# Reading a nanobody's interface with a bacterial acetyltransferase

The target, a bacterial GNAT-family acetyltransferase: MEYIIKKHDNKFFIEDEVNNLIAEITFYFSDDKTIVIDHTYVSENLKGKGVATMLLDKTVEYARNKNYKIVPLCSFAVKKLNESDKYKDVLK

The starting nanobody (VHH): DVQLVESGGGLVNPGGSLRLSCAASGRPVSEYTMGWFRQAPGKEREFVVAIDVNDNEYDAVSLEGRFTISRDNAKNTVYLQINSLRPEDTAVYYCASGHYSSTFILLNENYFDYWGQGTLVTVSS

Here is the predicted structure of the unmutated complex.
């Protein structure tokens, strides 16, 4: 089944066929060039499939395209953004 | 009725970036769900990204976040930003407009009413 990442306002999220939320990552602006990733959620049925990482990578690409820096606040984002150098360009 | 003209295609190296434009005339792009599709040689046309009238953006997870849609209402133009280009991204890219904003409907090209002629992107191997 093809999943679609939807973006609206300050979140990236995935819905099922009946519009139930099944995964999300949210952020807020701490200043005009910095976003703070404050929440991630993945439904139990999607765990172990890399969905949270897909949402994080989409958020990173959004930040790269806008020249924003990222401050991770939620535990998933803290762990994932700090575990490799590939995010060094956006990490504040 | 809206008329759509894509531009910006060309030959690019792997790992590069490219921005495609879709200039619209006849009606404002803000009145439509605007989408990008692509058709690789020998394959069916497939959904890439879309933006609806409420600024919800949609992109296929299988494309790994490398494709971003944006809309400039003042220029009546929609853009596709393609990053980290790969040889498999070689395709004709089409801009399309429609009236639906349901996630799974947007995967189906038949729900888009107006189409551009396409612009070719070739990523060297």
């Amino acid at each position: 089944m093809e999943y679609i990442i939807k973006k609206h306002d300050n979140k990236f999220f995935i819905e099922d066929e009946v519009n139930n939320l099944i995964a999300e990552i949210t952020f807020y602006f701490s200043d005009d060039k910095t976003i703070v990733i404050d929440h991630t959620y993945v439904s139990e049925n999607l765990k172990g499939k890399g969905v949270a990482t897909m949402l994080l990578d989409k958020t990173v690409e959004y930040a790269r395209n806008k020249n924003y820096k990222i401050v991770p606040l939620c535990s998933f984002a803290v762990k994932k953004l700090n575990e490799s150098d590939k995010y060094k360009d956006v990490l504040k | 009725d809206v008329q759509l003209v894509e531009s910006g295609g060309g030959l690019v190296n792997p790992g590069g970036s490219l921005r495609l434009s879709c200039a619209a005339s006849g009606r404002p792009v803000s009145e439509y769900t605007m989408g990008w599709f692509r058709q690789a040689p020998g394959k069916e046309r497939e959904f890439v990204v879309a933006i609806d009238v409420n600024d919800n953006e949609y992109d296929a997870v299988s494309l790994e976040g490398r494709f971003t849609i944006s809309r400039d209402n003042a220029k009546n133009t929609v853009y596709l930003q393609i990053n980290s280009l790969r040889p498999e991204d070689t395709a004709v890219y089409y801009c399309a407009s429609g009236h639906y904003s349901s996630t799974f409907i947007l995967l189906n090209e038949n729900y888009f009413d107006y189409w551009g002629q396409g612009t070719l992107v070739t990523v060297s191997s």

The site centres on the target's N-terminal strand, Ile4 to His8, with the preceding Met1 to Tyr3, the nearby Glu15 to Glu17, and a helix carrying Met54, Lys58 and Glu61. The binder's Glu57, Asp59 and Val61 pair backbone to backbone with the target's Lys7, Ile5 and Tyr3. The binder's CDR3 reaches toward the target's N-terminus, while its framework meets the helix. Numbering is sequential along each chain and follows no antibody scheme.

Every structure and outcome here is a computer prediction, and none is measured. Each variant is built on the current lead and compared with it, and all mutations are in the binder.

## The CDR3 periphery and the CDR2 edge

Does Phe112→Trp damage binding to the target?

Prediction: It doesn't; binding holds steady. Neither aromatic ring makes a lasting target contact from this CDR3 position, so the starting design remains the lead.

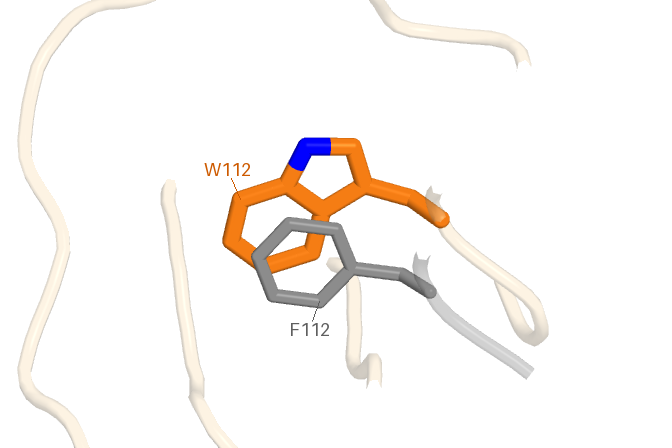
Phe112→Trp, with the old side chain gray and the new one orange; target residues, blue in these close-ups, are too distant to appear here. Dashes in these pictures mark polar contacts in a single prediction; some don't hold up in repeat predictions, and the text doesn't count them.

Is it true that Asn56→Phe + Tyr58→Ile would leave binding unaffected?

Prediction: No, binding would drop. In the lead's CDR2, Asn56 rests against the target's Lys6 and His8 and hydrogen-bonds to the histidine, while Tyr58 covers the target's Ile4 and Lys6. The variant cannot be placed reliably on the target, and we cannot divide the blame between its mutations. Both are discarded.

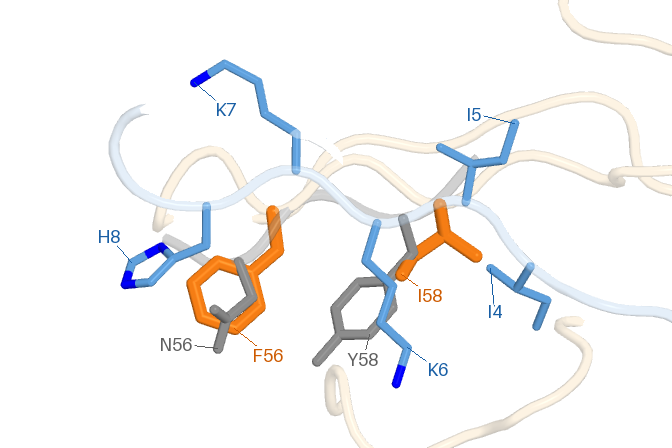
Asn56→Phe + Tyr58→Ile beside the target's Ile4 to His8.

Would you expect Asn56→Leu to destabilise the complex?

Prediction: Yes, the complex is likely destabilised. Leucine has asparagine's branching pattern, but bulkier methyl groups replace the amide that bonds to the target's His8. Again the model finds no trustworthy placement, so any steric explanation is tentative. Asn56 stays.

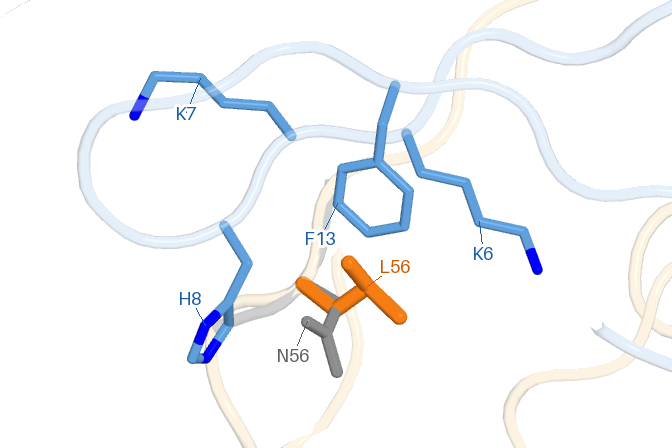
Asn56→Leu near the target's Lys6, Lys7, His8 and Phe13.

If we make Tyr58→Thr + Phe104→Met, do we lose affinity?

Prediction: No, affinity is about the same. Thr58 keeps the target's Ile4 but loses its Lys6. In CDR3, Met104 gives up the contacts that Phe104 makes with the target's Met1, Asp16 and Glu17.

Other contacts shift too. The binder's Phe47 and Leu107 lose packing, while its Glu57 gains a salt bridge to the target's Lys58, and its Glu64 and Thr68 settle against the helix. These gains may offset the losses. The lead is unchanged.

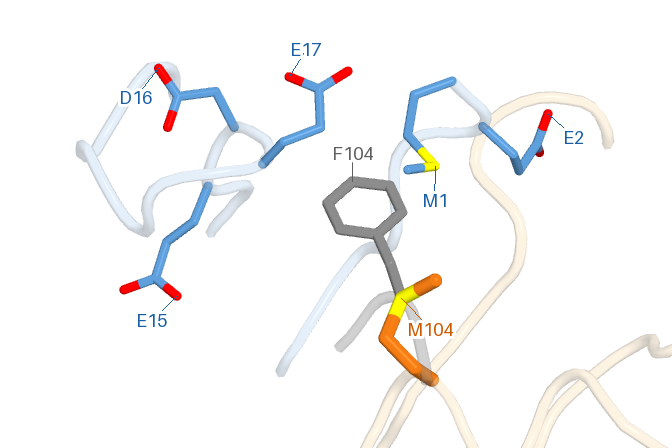
Phe104→Met near the target's Met1, Glu2 and Glu15 to Glu17.

Assuming Asn56→Gln were built, would it beat the current lead?

Prediction: Probably not; it would fall short. Glutamine keeps the amide but extends it by one carbon, and the binding geometry again becomes uncertain. An amide alone is apparently not enough beside the target's Lys6 and His8, where space may be limited. We keep Asn56.

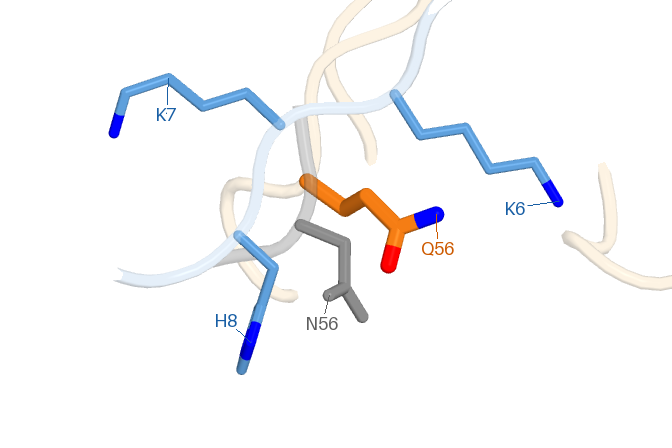
Asn56→Gln beside the target's Lys6, Lys7 and His8.

## The target's N-terminus and the adjoining strand

With Phe104→Tyr, is binding tightened or loosened?

Prediction: Tightened, and by a wide margin. Tyrosine retains phenylalanine's packing on the target's Met1, Asp16 and Glu17, adds Tyr3 and Ile4, and hydrogen-bonds to the backbone of Glu15. The only chemical difference is a hydroxyl, which plausibly anchors the ring where it can pack more fully. This variant becomes the current lead.

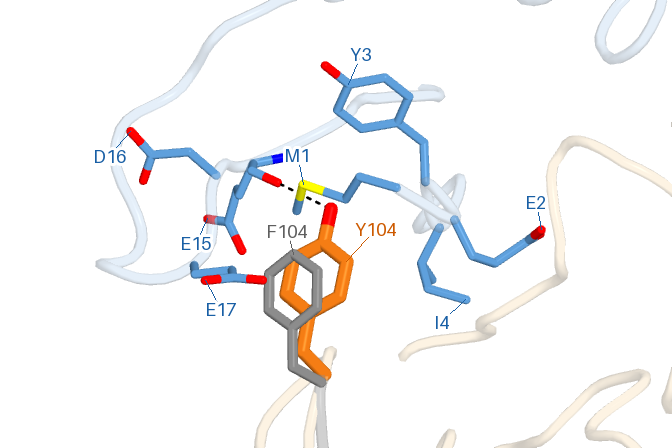
Phe104→Tyr among the target's Met1 to Ile4 and Glu15 to Glu17.

Does Asn54→His + Tyr104→Arg damage binding?

Prediction: It does; binding suffers badly. Asn54 in CDR2 only grazes the target's His8, and His54 makes no persistent contact. Arginine might seem a natural partner for the target's acidic Glu15 to Glu17, yet Arg104 merely lies against Glu17, losing tyrosine's other packing and its hydrogen bond. That loss is the likelier cause, although the paired mutations cannot be separated. Neither is kept.

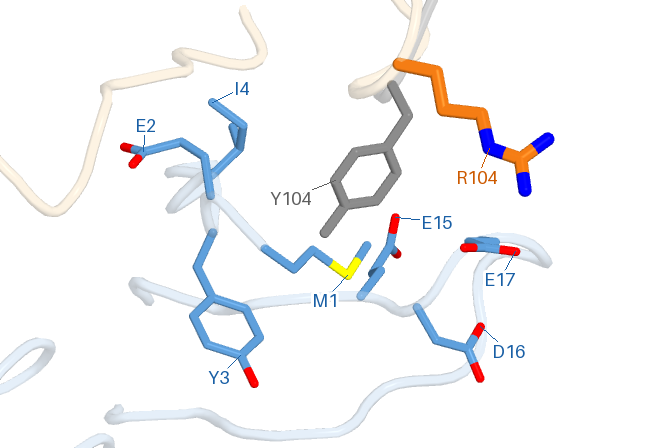
Tyr104→Arg near the target's Met1 to Ile4 and Glu15 to Glu17.

Is it true that Asn56→Val + Asn108→Ser would leave binding unaffected?

Prediction: No, binding would rise. Val56 still packs on the target's Lys6 and His8, though it cannot make asparagine's hydrogen bond. Position 108 in CDR3 has no stable target contact before or after, and the binder's Thr103 gains a hydrogen bond to the target's Lys6.

The bond to His8 is evidently dispensable here. Perhaps short side chains fit position 56 where leucine, glutamine and phenylalanine do not, but valine cannot take sole credit with Ser108 also present. Both mutations enter the lead.

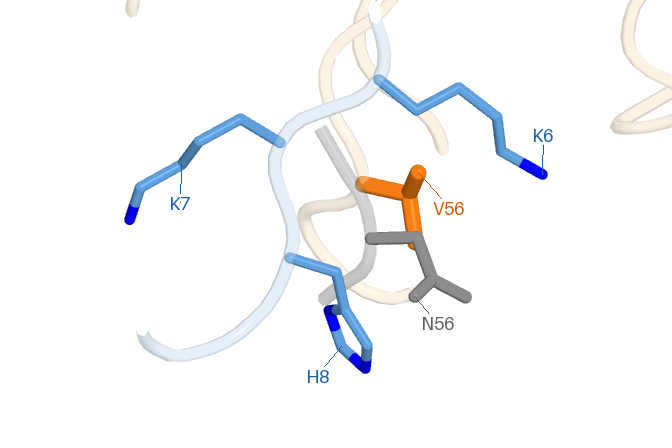
Asn56→Val against the target's Lys6, Lys7 and His8.

## Side chains along the CDR2 face

Would you expect Tyr58→Ser to destabilise the complex?

Prediction: Yes, and severely. The tyrosine ring covers the target's Ile4 and Lys6, whereas serine only brushes Ile4 to Lys6. The binder's Tyr104 also loses the target's Ile4, and its Leu107 loses Glu2.

Position 58 seems to need enough nonpolar surface to cover Ile4. Threonine manages that in the earlier, neutral double mutant, so a ring may not be essential. Tyr58 stays.

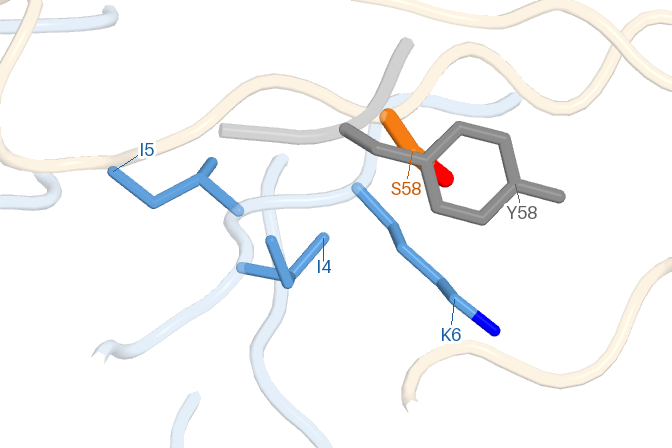
Tyr58→Ser over the target's Ile4, Ile5 and Lys6.

If we make Asn54→Lys, do we lose affinity?

Prediction: No, affinity is kept. Lysine, like asparagine, only skims the target's His8, and its charge finds no partner. The lead retains Asn54.

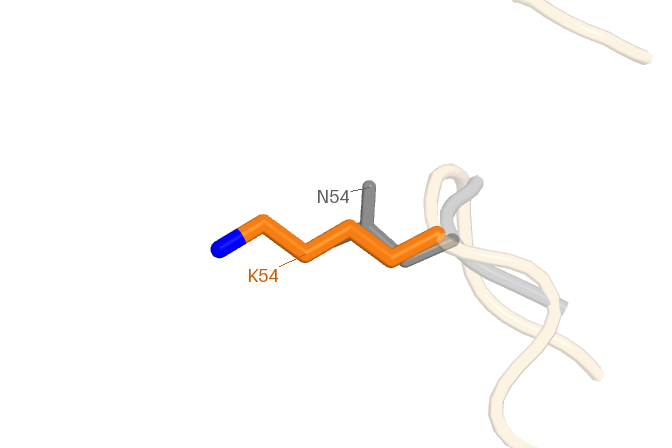
Asn54→Lys, with no target residue near enough to draw.

Assuming Tyr58→Ser + Tyr104→Phe were built, would it beat the current lead?

Prediction: Probably not; it would fall far short. Ser58 again makes only glancing contact with the strand, and Phe104 keeps just the target's Glu17. The binder's Asn54 gains a backbone hydrogen bond to the target's His8, but the binder's Glu57, Val61 and Phe67 all lose contacts. Since Tyr58→Ser is very costly by itself, we cannot read off phenylalanine's share. Both tyrosines remain.

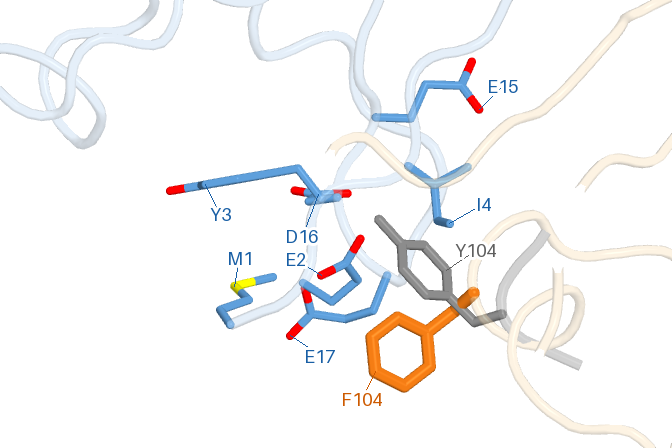
Tyr104→Phe near the target's Met1 to Ile4 and Glu15 to Glu17.

## Along the CDR3 loop

With Tyr104→Asn, is binding tightened or loosened?

Prediction: Greatly loosened, by the look of it. Asn104 hydrogen-bonds to the target's Asp16 backbone and to Asn19, but tyrosine's packing and its bond to Glu15 disappear. The binder's Val61, Thr103 and Leu107 also lose contacts around the target's Glu2 and Ile4, while its Thr68 gains a bond to the target's Asn65. New hydrogen bonds apparently cannot replace a well-seated ring, and Tyr104 is retained.

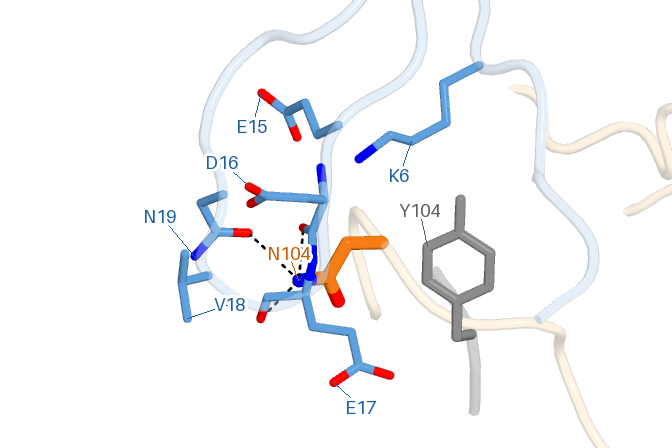
Tyr104→Asn, with the old binder laid onto the new pose, near the target's Lys6 and Glu15 to Asn19.

Does Ser101→Ala damage binding?

Prediction: It doesn't; binding is stable. Neither residue engages the target consistently, so the hydroxyl appears to contribute little. With no gain, Ser101 stays.

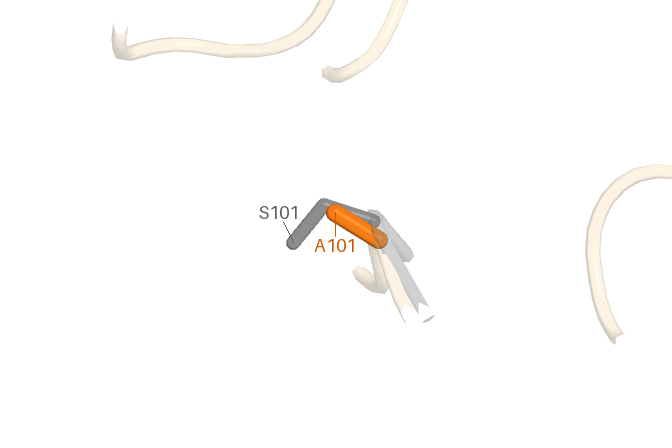
Ser101→Ala, with no target residue close enough to show.

Is it true that Thr103→Ser would leave binding unaffected?

Prediction: No, binding would drop. Serine still touches the target's Ile4 but lacks threonine's hydrogen bond to Lys6, and the binder's neighbouring Tyr104 loses Ile4. A new bond from the binder's Thr68 to the target's Asn65 does not make up the difference. Both side chains carry a hydroxyl, so threonine's methyl may help hold this stretch of loop in position. We keep Thr103.

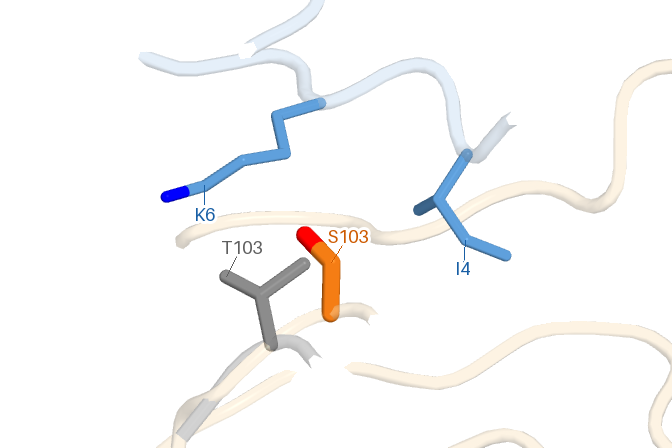
Thr103→Ser beside the target's Ile4 and Lys6.

Would you expect Tyr104→His to destabilise the complex?

Prediction: Yes, the complex is likely destabilised. Histidine is aromatic and can hydrogen-bond, yet it holds none of tyrosine's contacts, perhaps because it is shorter and more polar. The binder's Val61 and Leu107 lose packing on the target's Ile4 and Glu2 respectively, although its Asn83 gains a bond to the target's Asn65. Tyr104 remains.

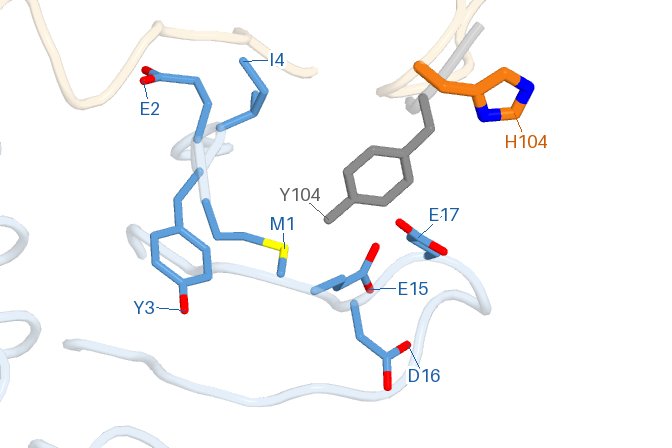
Tyr104→His near the target's Met1 to Ile4 and Glu15 to Glu17.

If we make Phe112→Trp in the current lead, do we lose affinity?

Prediction: No, we gain it. This mutation is neutral in the starting design, and even here neither ring keeps contact with the target. The contacts do not explain the gain, though an indirect effect on CDR3's shape is conceivable. Trp112 joins the lead.

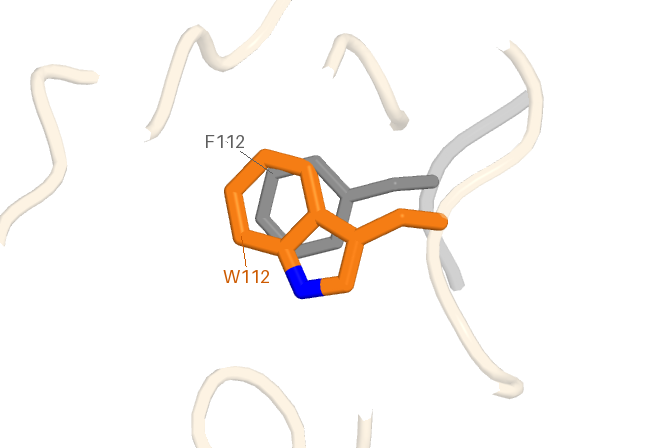
Phe112→Trp in the current lead, with no target residue near enough to draw.

## The whole interface

The best design carries Asn56→Val + Phe104→Tyr + Asn108→Ser + Phe112→Trp. It is predicted to bind far better than the starting nanobody, with a confidently modelled interface.

Its sequence: DVQLVESGGGLVNPGGSLRLSCAASGRPVSEYTMGWFRQAPGKEREFVVAIDVNDVEYDAVSLEGRFTISRDNAKNTVYLQINSLRPEDTAVYYCASGHYSSTYILLSENYWDYWGQGTLVTVSS

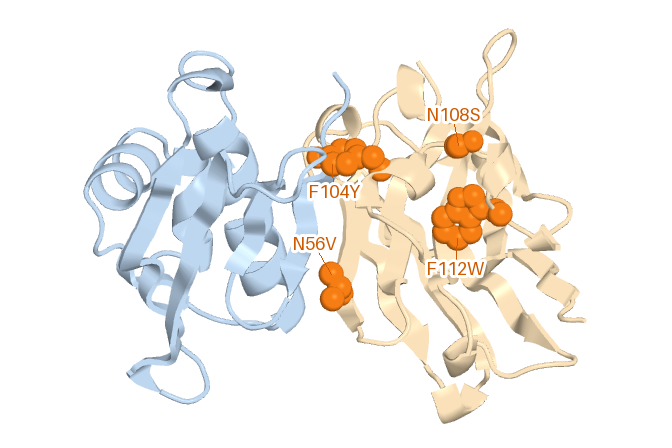
The final complex, with the target pale blue, the binder pale orange and the side chains that differ from the start as orange spheres.

What does this target want from a binder? The predictions favor a design that pairs with the N-terminal strand through the backbone of binder positions 57, 59 and 61. On the helix, the binder's Asp59 supplies a salt bridge to the target's Lys58, and its Asn83 a hydrogen bond to the target's Glu61. None of these binder positions is mutated here, so their role is inferred from the structures.

The clearest preference is tyrosine at binder position 104, combining broad packing on the target's Met1, Tyr3, Ile4 and Glu17 with a hydrogen bond to the Glu15 backbone. The binder's Tyr58, Thr103 and Leu107 help enclose the target's Ile4. Threonine is favored over serine at 103, even though its bond to the target's Lys6 is absent from the final model. Position 56 appears to suit a short side chain, with valine favored in the company of Ser108. Trp112 helps only in the later background, for reasons unknown.

The predictions argue against serine at binder position 58, longer or bulkier residues at 56, and trading Tyr104 for a smaller polar residue or, probably, a positive charge, however inviting the target's acidic loop looks.